# Side-chain swaps in a nanobody against a response regulator

The target is a response regulator transcription factor from Actinomycetes, possibly a single domain of it.

Target sequence: MVLDPEVAAALVQAPRATSGPLDSLTARETDVLRLMAEGRSNAAIADTLFLSGGTVEKHVTAVFTKLGLEATPNENRRVLAVLRFLAD

Starting nanobody, numbered sequentially along the chain: QVQLQESGGGLVQAGGSLRLSCAASGSVISRNPTGWYRQAPGKEREFVAAIFADGDTDYADSVKGRFTISRDNAKNTVYLQMNSLKPEDTAVYYCAVRPPLSIDLSYWGQGTQVTVSS

Here is the predicted structure of the unmutated complex.
């Protein structure tokens, strides 16, 4: 059996879904990102997790940093983080 | 069913200290986030401090360095040590616990009044 060269290349190049930046998140950072993906505001996340607003902001920033998402005028880091979470 | 009883409130002069206690029925304090909230007249209830099952803590910015949350698992009790009290700390203080399996809101105590005179 001879595999199509494009199919063989895709199989070799396919990224593995077994590790990535989401694995570097702490349990609390993961909870924050999950609630962001549910469309919750930072205030609602704070209420849900029994956290201060300042602590939620620190976790959100840590999520952006660990996902390699920089503040740029052309991108919304919150949206990109959520899309990364939903693709995993 | 969880029941929470706050105690230790009262009247104190600015700069003074109080220690609030929240005693829980059952063994819920050691396994669940437990926190203090407060509500001043005409204001919304606000977060003060919480202690988590792993012993980690969190504080509102307005109380950091002045308030300390702690727990005694053997007594099923959480404490809030309040030092360097200011008139803006005047409020009813509520204890709350959020069980991980509850589909209802967190369990809340009846509240204890703290009044700080200038």
């Amino acid at each position: 059996m001879v595999l199509d060269p494009e199919v063989a290349a895709a199989l070799v190049q396919a990224p593995r879904a077994t590790s990535g930046p989401l694995d570097s998140l702490t349990a609390r950072e993961t909870d924050v990102l999950r609630l962001m993906a549910e469309g919750r505001s930072n205030a609602a996340i704070a209420d849900t997790l029994f956290l201060s607003g300042g602590t939620v902001e620190k976790h959100v920033t840590a999520v952006f940093t660990k996902l390699g998402l920089e503040a740029t005028p052309n991108e919304n880091r919150r949206v990109l983080a959520v899309l990364r979470f939903l693709a995993d | 069913q969880v029941q929470l009883q706050e105690s230790g409130g009262g009247l104190v002069q600015a700069g003074g200290s109080l220690r609030l206690s929240c005693a829980a029925s059952g063994s819920v304090i050691s396994r669940n986030p437990t926190g203090w909230y407060r509500q001043a007249p005409g204001k919304e209830r606000e977060f003060v401090a919480a202690i988590f099952a792993d012993g980690d803590t969190d504080y509102a910015d307005s109380v950091k360095g002045r308030f300390t949350i702690s727990r005694d698992n053997a007594k099923n009790t959480v404490y809030l040590q309040m030092n360097s009290l200011k008139p803006e700390d005047t409020a009813v203080y509520y204890c709350a616990v959020r069980p991980p399996l509850s589909i209802d809101l967190s369990y809340w105590g009846q509240g204890t009044q703290v009044t700080v005179s200038s």

All structures and binding effects here are computational predictions, which only experiments could confirm.

## A96I + S102N

Both swaps fall in the binder's CDR3, where A96 rests against target F50 and S102 makes no lasting contact. The mutant outperforms the starting design in silico and becomes the best design so far.

I96 still meets F50, and N102 stays off the target. Binder Y37 gains a hydrogen bond to target D47, while binder R98 lets go of target T48. A larger hydrophobic side chain may cover the F50 ring better, though this pair cannot separate the two swaps.

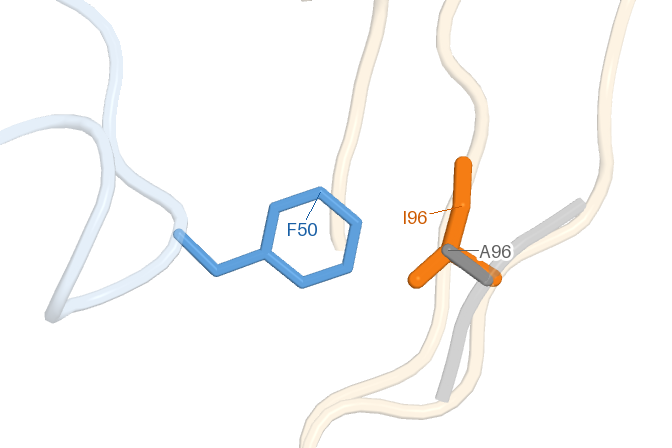
A96I beside target F50, with the old side chain in gray, the new one in orange and target residues in blue. These views use one predicted model apiece and draw its polar contacts as dashes; only those that persist from model to model count as bonds in the text.

## A53P

Binder A53, in CDR2, has no regular contact with the target. Changing it to proline is expected to enhance affinity, and the swap is carried forward.

P53 does not engage the target either, so contacts do not explain the gain. Proline restricts the backbone and may steady the loop next to binder F52, which does reach the target.

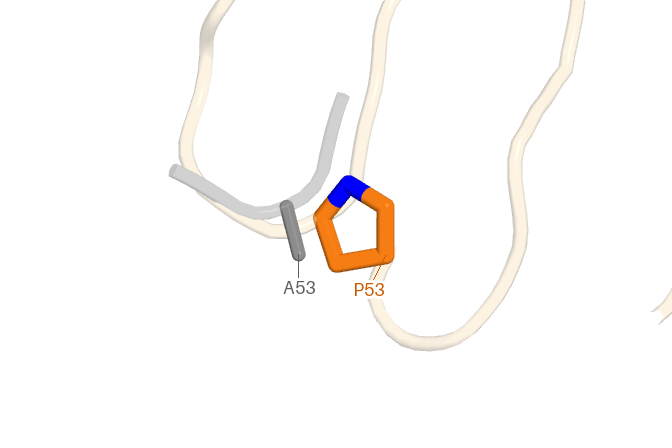
A53P, with no target residue near enough to draw.

## R98Q + S106R

In the binder's CDR3, R98 hydrogen-bonds to the backbone of target D47 and lies against D47 and F50, while S106 is uninvolved. Predicted affinity is essentially unchanged, so the best design so far stands.

Q98 keeps only the F50 contact, and R106 takes over at D47 with a backbone hydrogen bond and a salt bridge. Binder D56 draws against target R28, and binder F52 leaves F50. One arginine seems to stand in for the other.

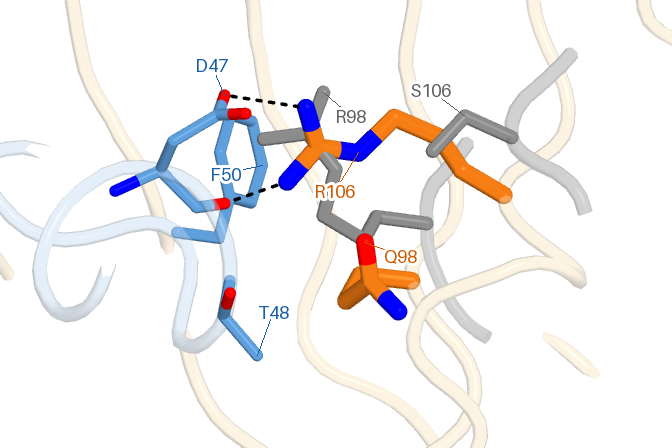
R98Q + S106R with target D47, T48 and F50.

## S106R

Here the binder's noncontacting S106 becomes arginine while R98 stays in place. The mutant underperforms in silico by a wide margin and is dropped.

R106 forms a salt bridge with target D47, and R98 gains a hydrogen bond to the backbone of target T48, but binder I103 loses its contact with D47. Two arginines may compete for space in this version of the loop. A new salt bridge does not guarantee a better prediction.

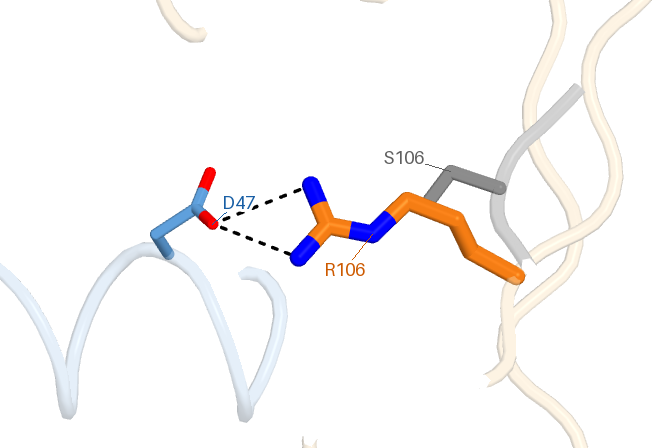
S106R with target D47.

## R98Q

This mutant replaces only binder R98, which touches target D47 and F50. Predicted affinity is lower, and the arginine is retained.

Q98 hydrogen-bonds to the backbone of target D47 and T48 and still touches F50, but no longer lies against D47. Glutamine is shorter and neutral, and with no R106 to compensate, the loss of positive charge near this aspartate is a plausible cost.

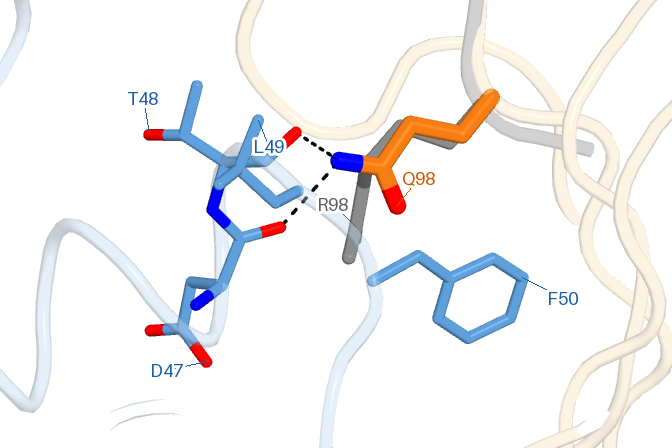
R98Q with target D47, T48, L49 and F50.

## I96A + R98Q + S106R

The arginine exchange is now combined with a return to alanine at binder I96, which contacts target F50. As before, binder R98 starts against target D47 and F50, and S106 is free. The combination is expected to reduce affinity and is not kept.

A96, Q98 and R106 all touch F50, and R106 makes its salt bridge and backbone hydrogen bond with D47. Binder Y37 loses its hydrogen bond to D47. Since the exchange alone was neutral, the smaller residue at 96 is the likely liability here.

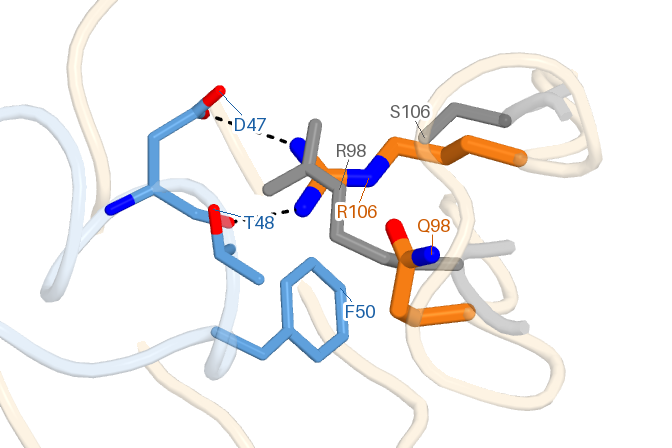
R98Q + S106R with target D47, T48 and F50.

## I96A

Binder I96, against target F50, is shortened on its own. This mutant underperforms the best design so far in silico, so isoleucine stays.

A96 still reaches F50, and binder R98 gains a hydrogen bond to the backbone of target T48, but binder Y37 and I103 both lose target D47. In this setting, isoleucine's bulk appears to help position its neighbors.

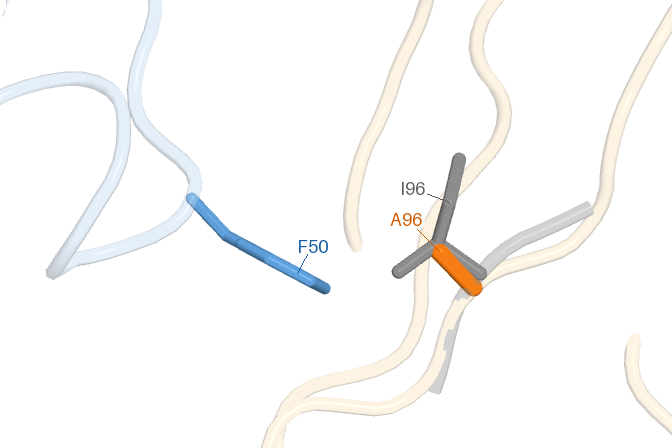
I96A with target F50.

## V28I + S106R

Neither binder V28, in CDR1, nor binder S106 is in sustained contact with the target. With both swapped, predicted affinity is lower, and neither change is adopted.

I28 remains out of contact. R106 again pairs with target D47, and binder I103 again loses that residue. The penalty is milder than for S106R alone, for reasons the contacts do not reveal.

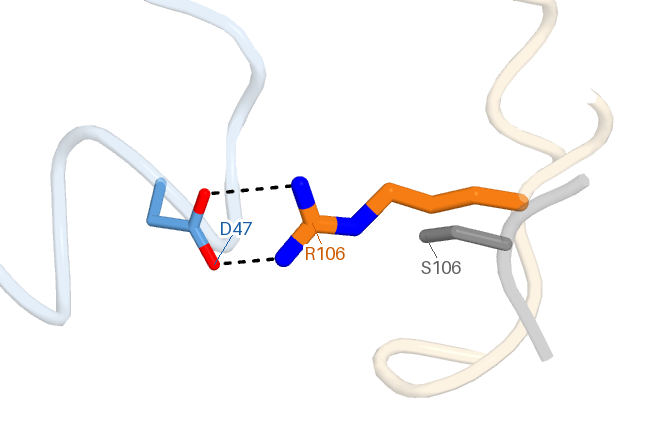
S106R with target D47.

## V28I + R98Q

The same CDR1 swap now accompanies replacement of binder R98, which meets target D47 and F50. The pair is expected to reduce affinity and is set aside.

I28 again stays off the target, while Q98 touches F50 and hydrogen-bonds to the backbone of target D47 and T48. This mirrors R98Q alone, suggesting that V28I does nothing to offset the missing arginine.

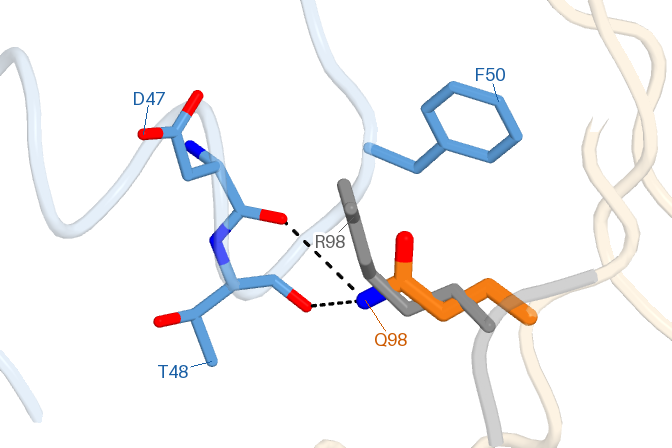
R98Q with target D47, T48 and F50.

## P33L + Y59I + I96P

Binder P33, in CDR1, and I96 both sit against target F50, while binder Y59, in CDR2, only grazes target S52. Predicted affinity is far lower, and the mutant is discarded.

The complex cannot be modelled reliably, so no new contacts can be assigned. Leucine may crowd F50, and proline at 96 removes a backbone hydrogen-bond donor and could distort the base of CDR3. No single swap can be blamed.

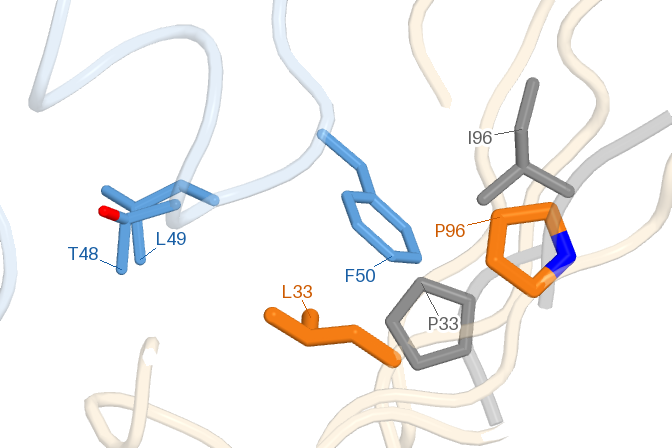
P33L + I96P with target T48, L49 and F50.

## F52D + D58G + Y59Q

These swaps are all in the binder's CDR2. F52 contacts target R28, F50 and L51, and Y59 brushes target S52. Binder D58 lies against target L51 and T55 and hydrogen-bonds to S52, including its backbone, and to T55. The mutant underperforms heavily in silico and is not pursued.

No dependable binding arrangement emerges. Aspartate at 52 would put a charge beside hydrophobic residues, and glycine at 58 has no side chain to accept hydrogen bonds. Either could contribute.

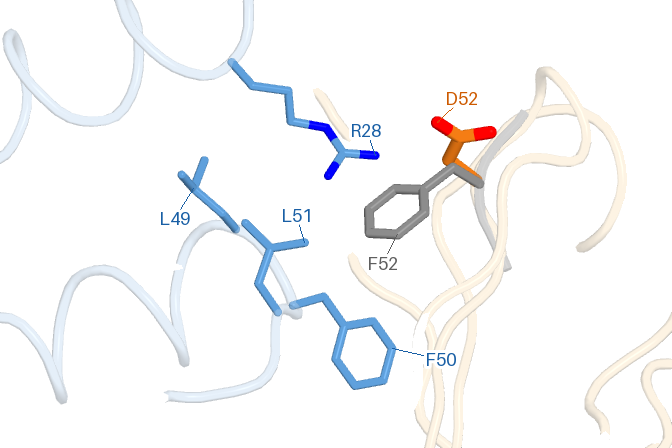
F52D, overlaid on the earlier design's pose, with target R28, L49, F50 and L51.

## G35L

Binder G35, in CDR1, makes only glancing contact with target F50. Leucine here is expected to reduce affinity sharply, so glycine remains.

The mutant has no convincing placement on the target. Although leucine normally suits an aromatic partner, glycine's lack of a side chain may be what leaves room for the F50 ring.

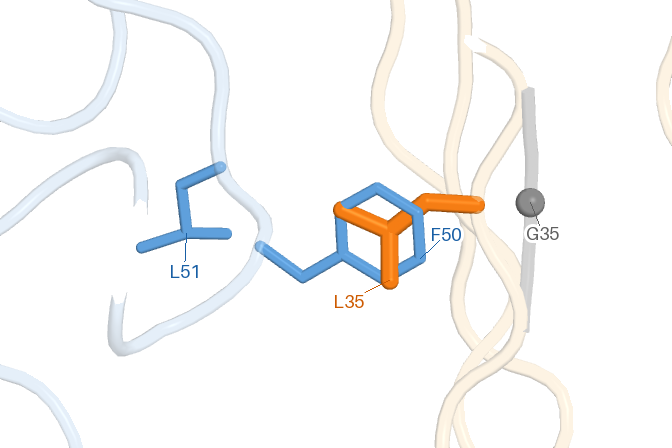
G35L, overlaid on the earlier design's pose, with target F50 and L51.

## I96A + P99H + S106R

In the binder's CDR3, I96 touches target F50, whereas P99 and S106 have no persistent partner on the target. The mutant outperforms in silico and becomes the best design so far, with all three swaps carried forward.

A96 keeps its F50 contact. R106 lies against target D47 and F50 and makes both a salt bridge and a backbone hydrogen bond with D47. Binder I103 moves from D47 to target T48, and binder D104 gains a salt bridge with target R40. Binder Y37 and R98 give up their hydrogen bonds to D47.

I96A and S106R were each unfavorable alone, so context matters. H99 stays off the target, but removing proline may let the loop rearrange, while alanine may leave room for R106 near F50. P99H is never tested alone, so its share is uncertain.

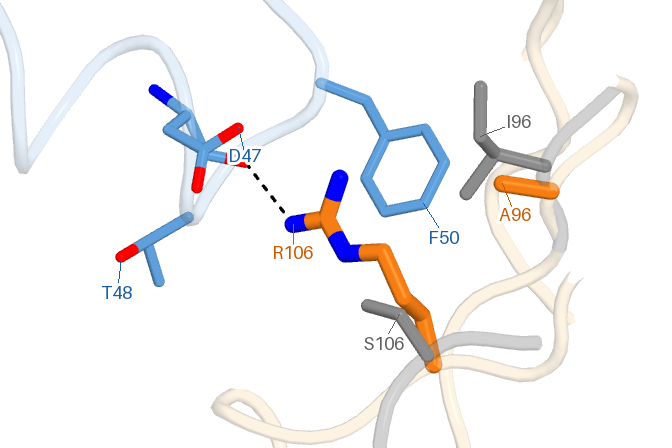
S106R + I96A with target D47, T48 and F50.

## P33G + G35L

Binder P33 rests against target F50, and binder G35 lies at the edge of the same residue. Predicted affinity is much lower after these swaps, and both are rejected.

The model finds no trustworthy pose. Glycine at 33 would remove a contact surface and loosen CDR1, but G35L already had a similar effect alone, so the cost of P33G is unclear.

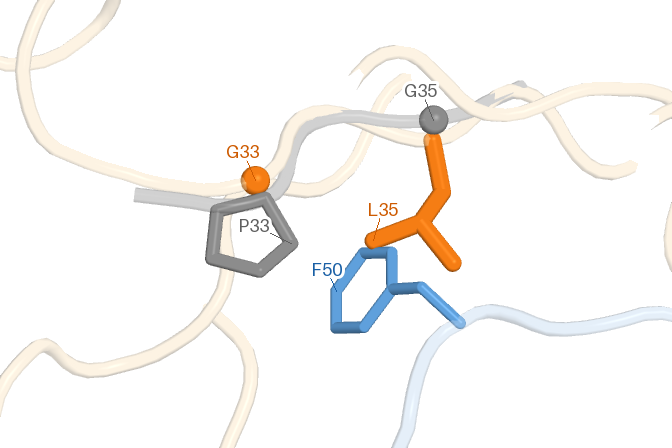
G35L + P33G, overlaid on the earlier design's pose, with target F50.

## T34L + D56E + R98W

Binder T34 skims target F50, binder D56 forms a salt bridge with target R28, and binder R98 now contacts F50. In silico, the mutant greatly underperforms the best design so far, which is retained.

Its position on the target is unresolved. Glutamate preserves the charge at 56 but lengthens the reach, while leucine and tryptophan could disturb the fit around F50. These effects cannot be separated.

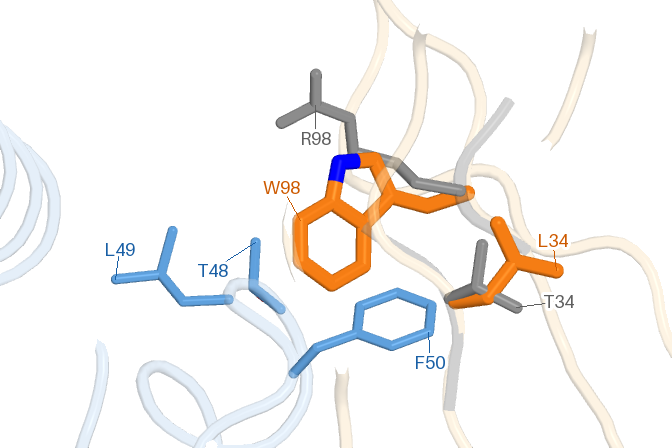
R98W + T34L, overlaid on the earlier design's pose, with target T48, L49 and F50.

## G35R + F52L + R106Y

Binder G35 borders target F50, and binder F52 lies against target F50 and L51. Binder R106 bonds to target D47 and also touches F50. Swapping all three is expected to reduce affinity substantially, and none is kept.

No reliable complex is predicted. Tyrosine cannot supply the salt bridge, leucine gives up an aromatic face, and arginine fills the possible gap at 35. Any of these might be responsible.

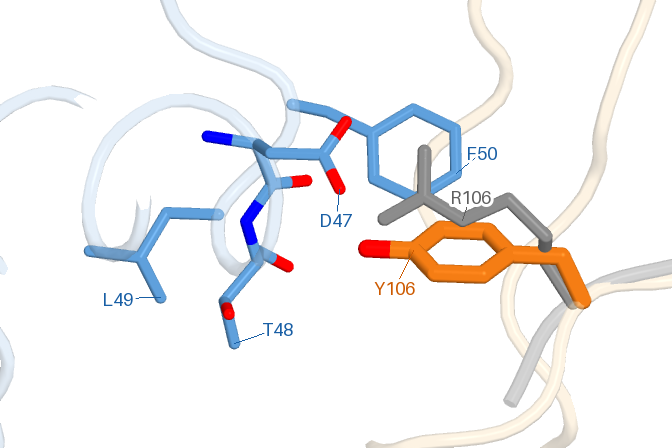
R106Y, overlaid on the earlier design's pose, with target D47, T48, L49 and F50.

## P33W + G35E

This pair changes binder P33, which contacts target F50, and binder G35, which just reaches it. Predicted affinity falls steeply, and the best design so far is unchanged.

The binding geometry is too uncertain to read contacts from. Tryptophan adds considerable bulk, and glutamate would bring a charge next to a nonpolar ring, so both plausibly obstruct F50.

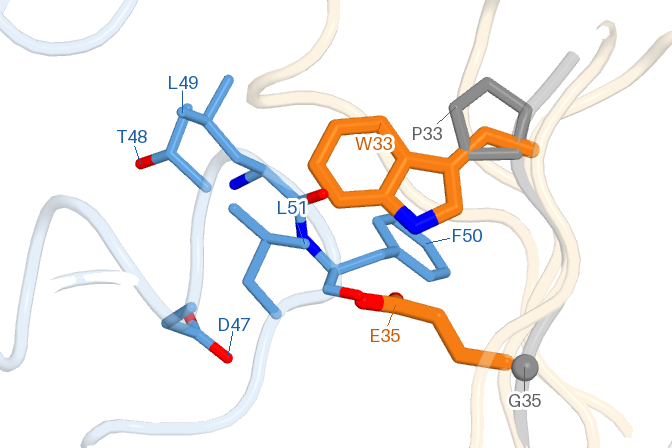
P33W + G35E, overlaid on the earlier design's pose, with target D47, T48, L49, F50 and L51.

## G35Y

Binder G35, lightly touching target F50, becomes tyrosine. The mutant underperforms badly in silico and is not adopted.

Again, no credible pose is found. Aliphatic, aromatic and charged replacements at 35 have all accompanied large predicted losses, which points to size more than chemistry, although only leucine and tyrosine were tested alone.

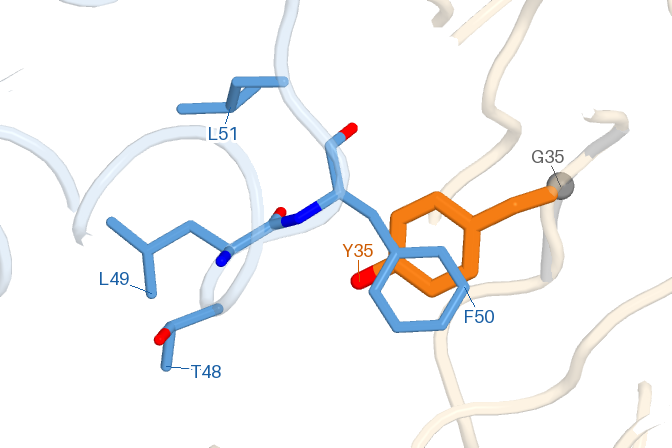
G35Y, overlaid on the earlier design's pose, with target T48, L49, F50 and L51.

## The resulting design and the target's preferences

The best design overall carries A53P + P99H + S102N + S106R, with position 96 back at alanine. Its predicted affinity is far higher than the starting design's, and its interface is modelled with moderate confidence.

Final sequence: QVQLQESGGGLVQAGGSLRLSCAASGSVISRNPTGWYRQAPGKEREFVAAIFPDGDTDYADSVKGRFTISRDNAKNTVYLQMNSLKPEDTAVYYCAVRHPLNIDLRYWGQGTQVTVSS

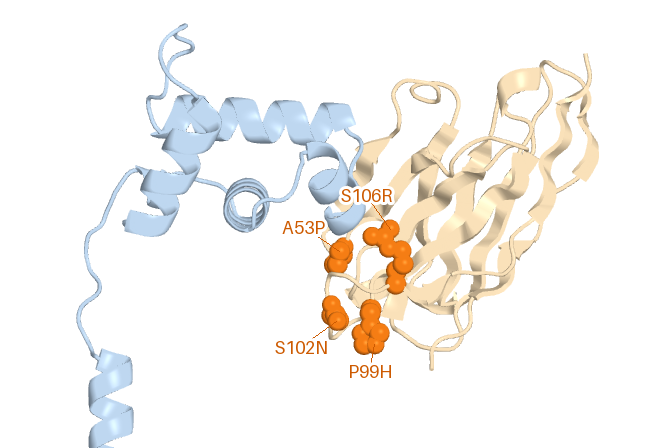
The final complex, with the target in pale blue, the binder in pale orange and side chains that differ from the start as orange spheres.

The predictions favor a close, largely nonpolar pocket for the target's loop residue F50. Binder P33, Y37, F47, A50, F52, A96, R98 and R106 surround it, with glycine at 35 apparently leaving space. The aromatic binder residues F47 and F52 also cover target L51. At binder position 96, the preference for isoleucine or alanine depends on the rest of CDR3.

Around this pocket, the modelled interface pairs complementary groups. Binder R106 and framework R45 meet the helical target residue D47, binder D56 meets target R28, and binder D104 meets target R40. Binder D58 hydrogen-bonds to target S52 and T55, and binder I103 rests on target T48. Binder K64 remains near the like-charged target K58, a possible repulsion that goes untested.

The predictions argue against bulky residues at binder position 35 and, less specifically, against combined swaps that disturb the F50 pocket or remove F52 and D58. They favor proline at 53 and arginine near target D47, with R106 helping only when the surrounding CDR3 accommodates it.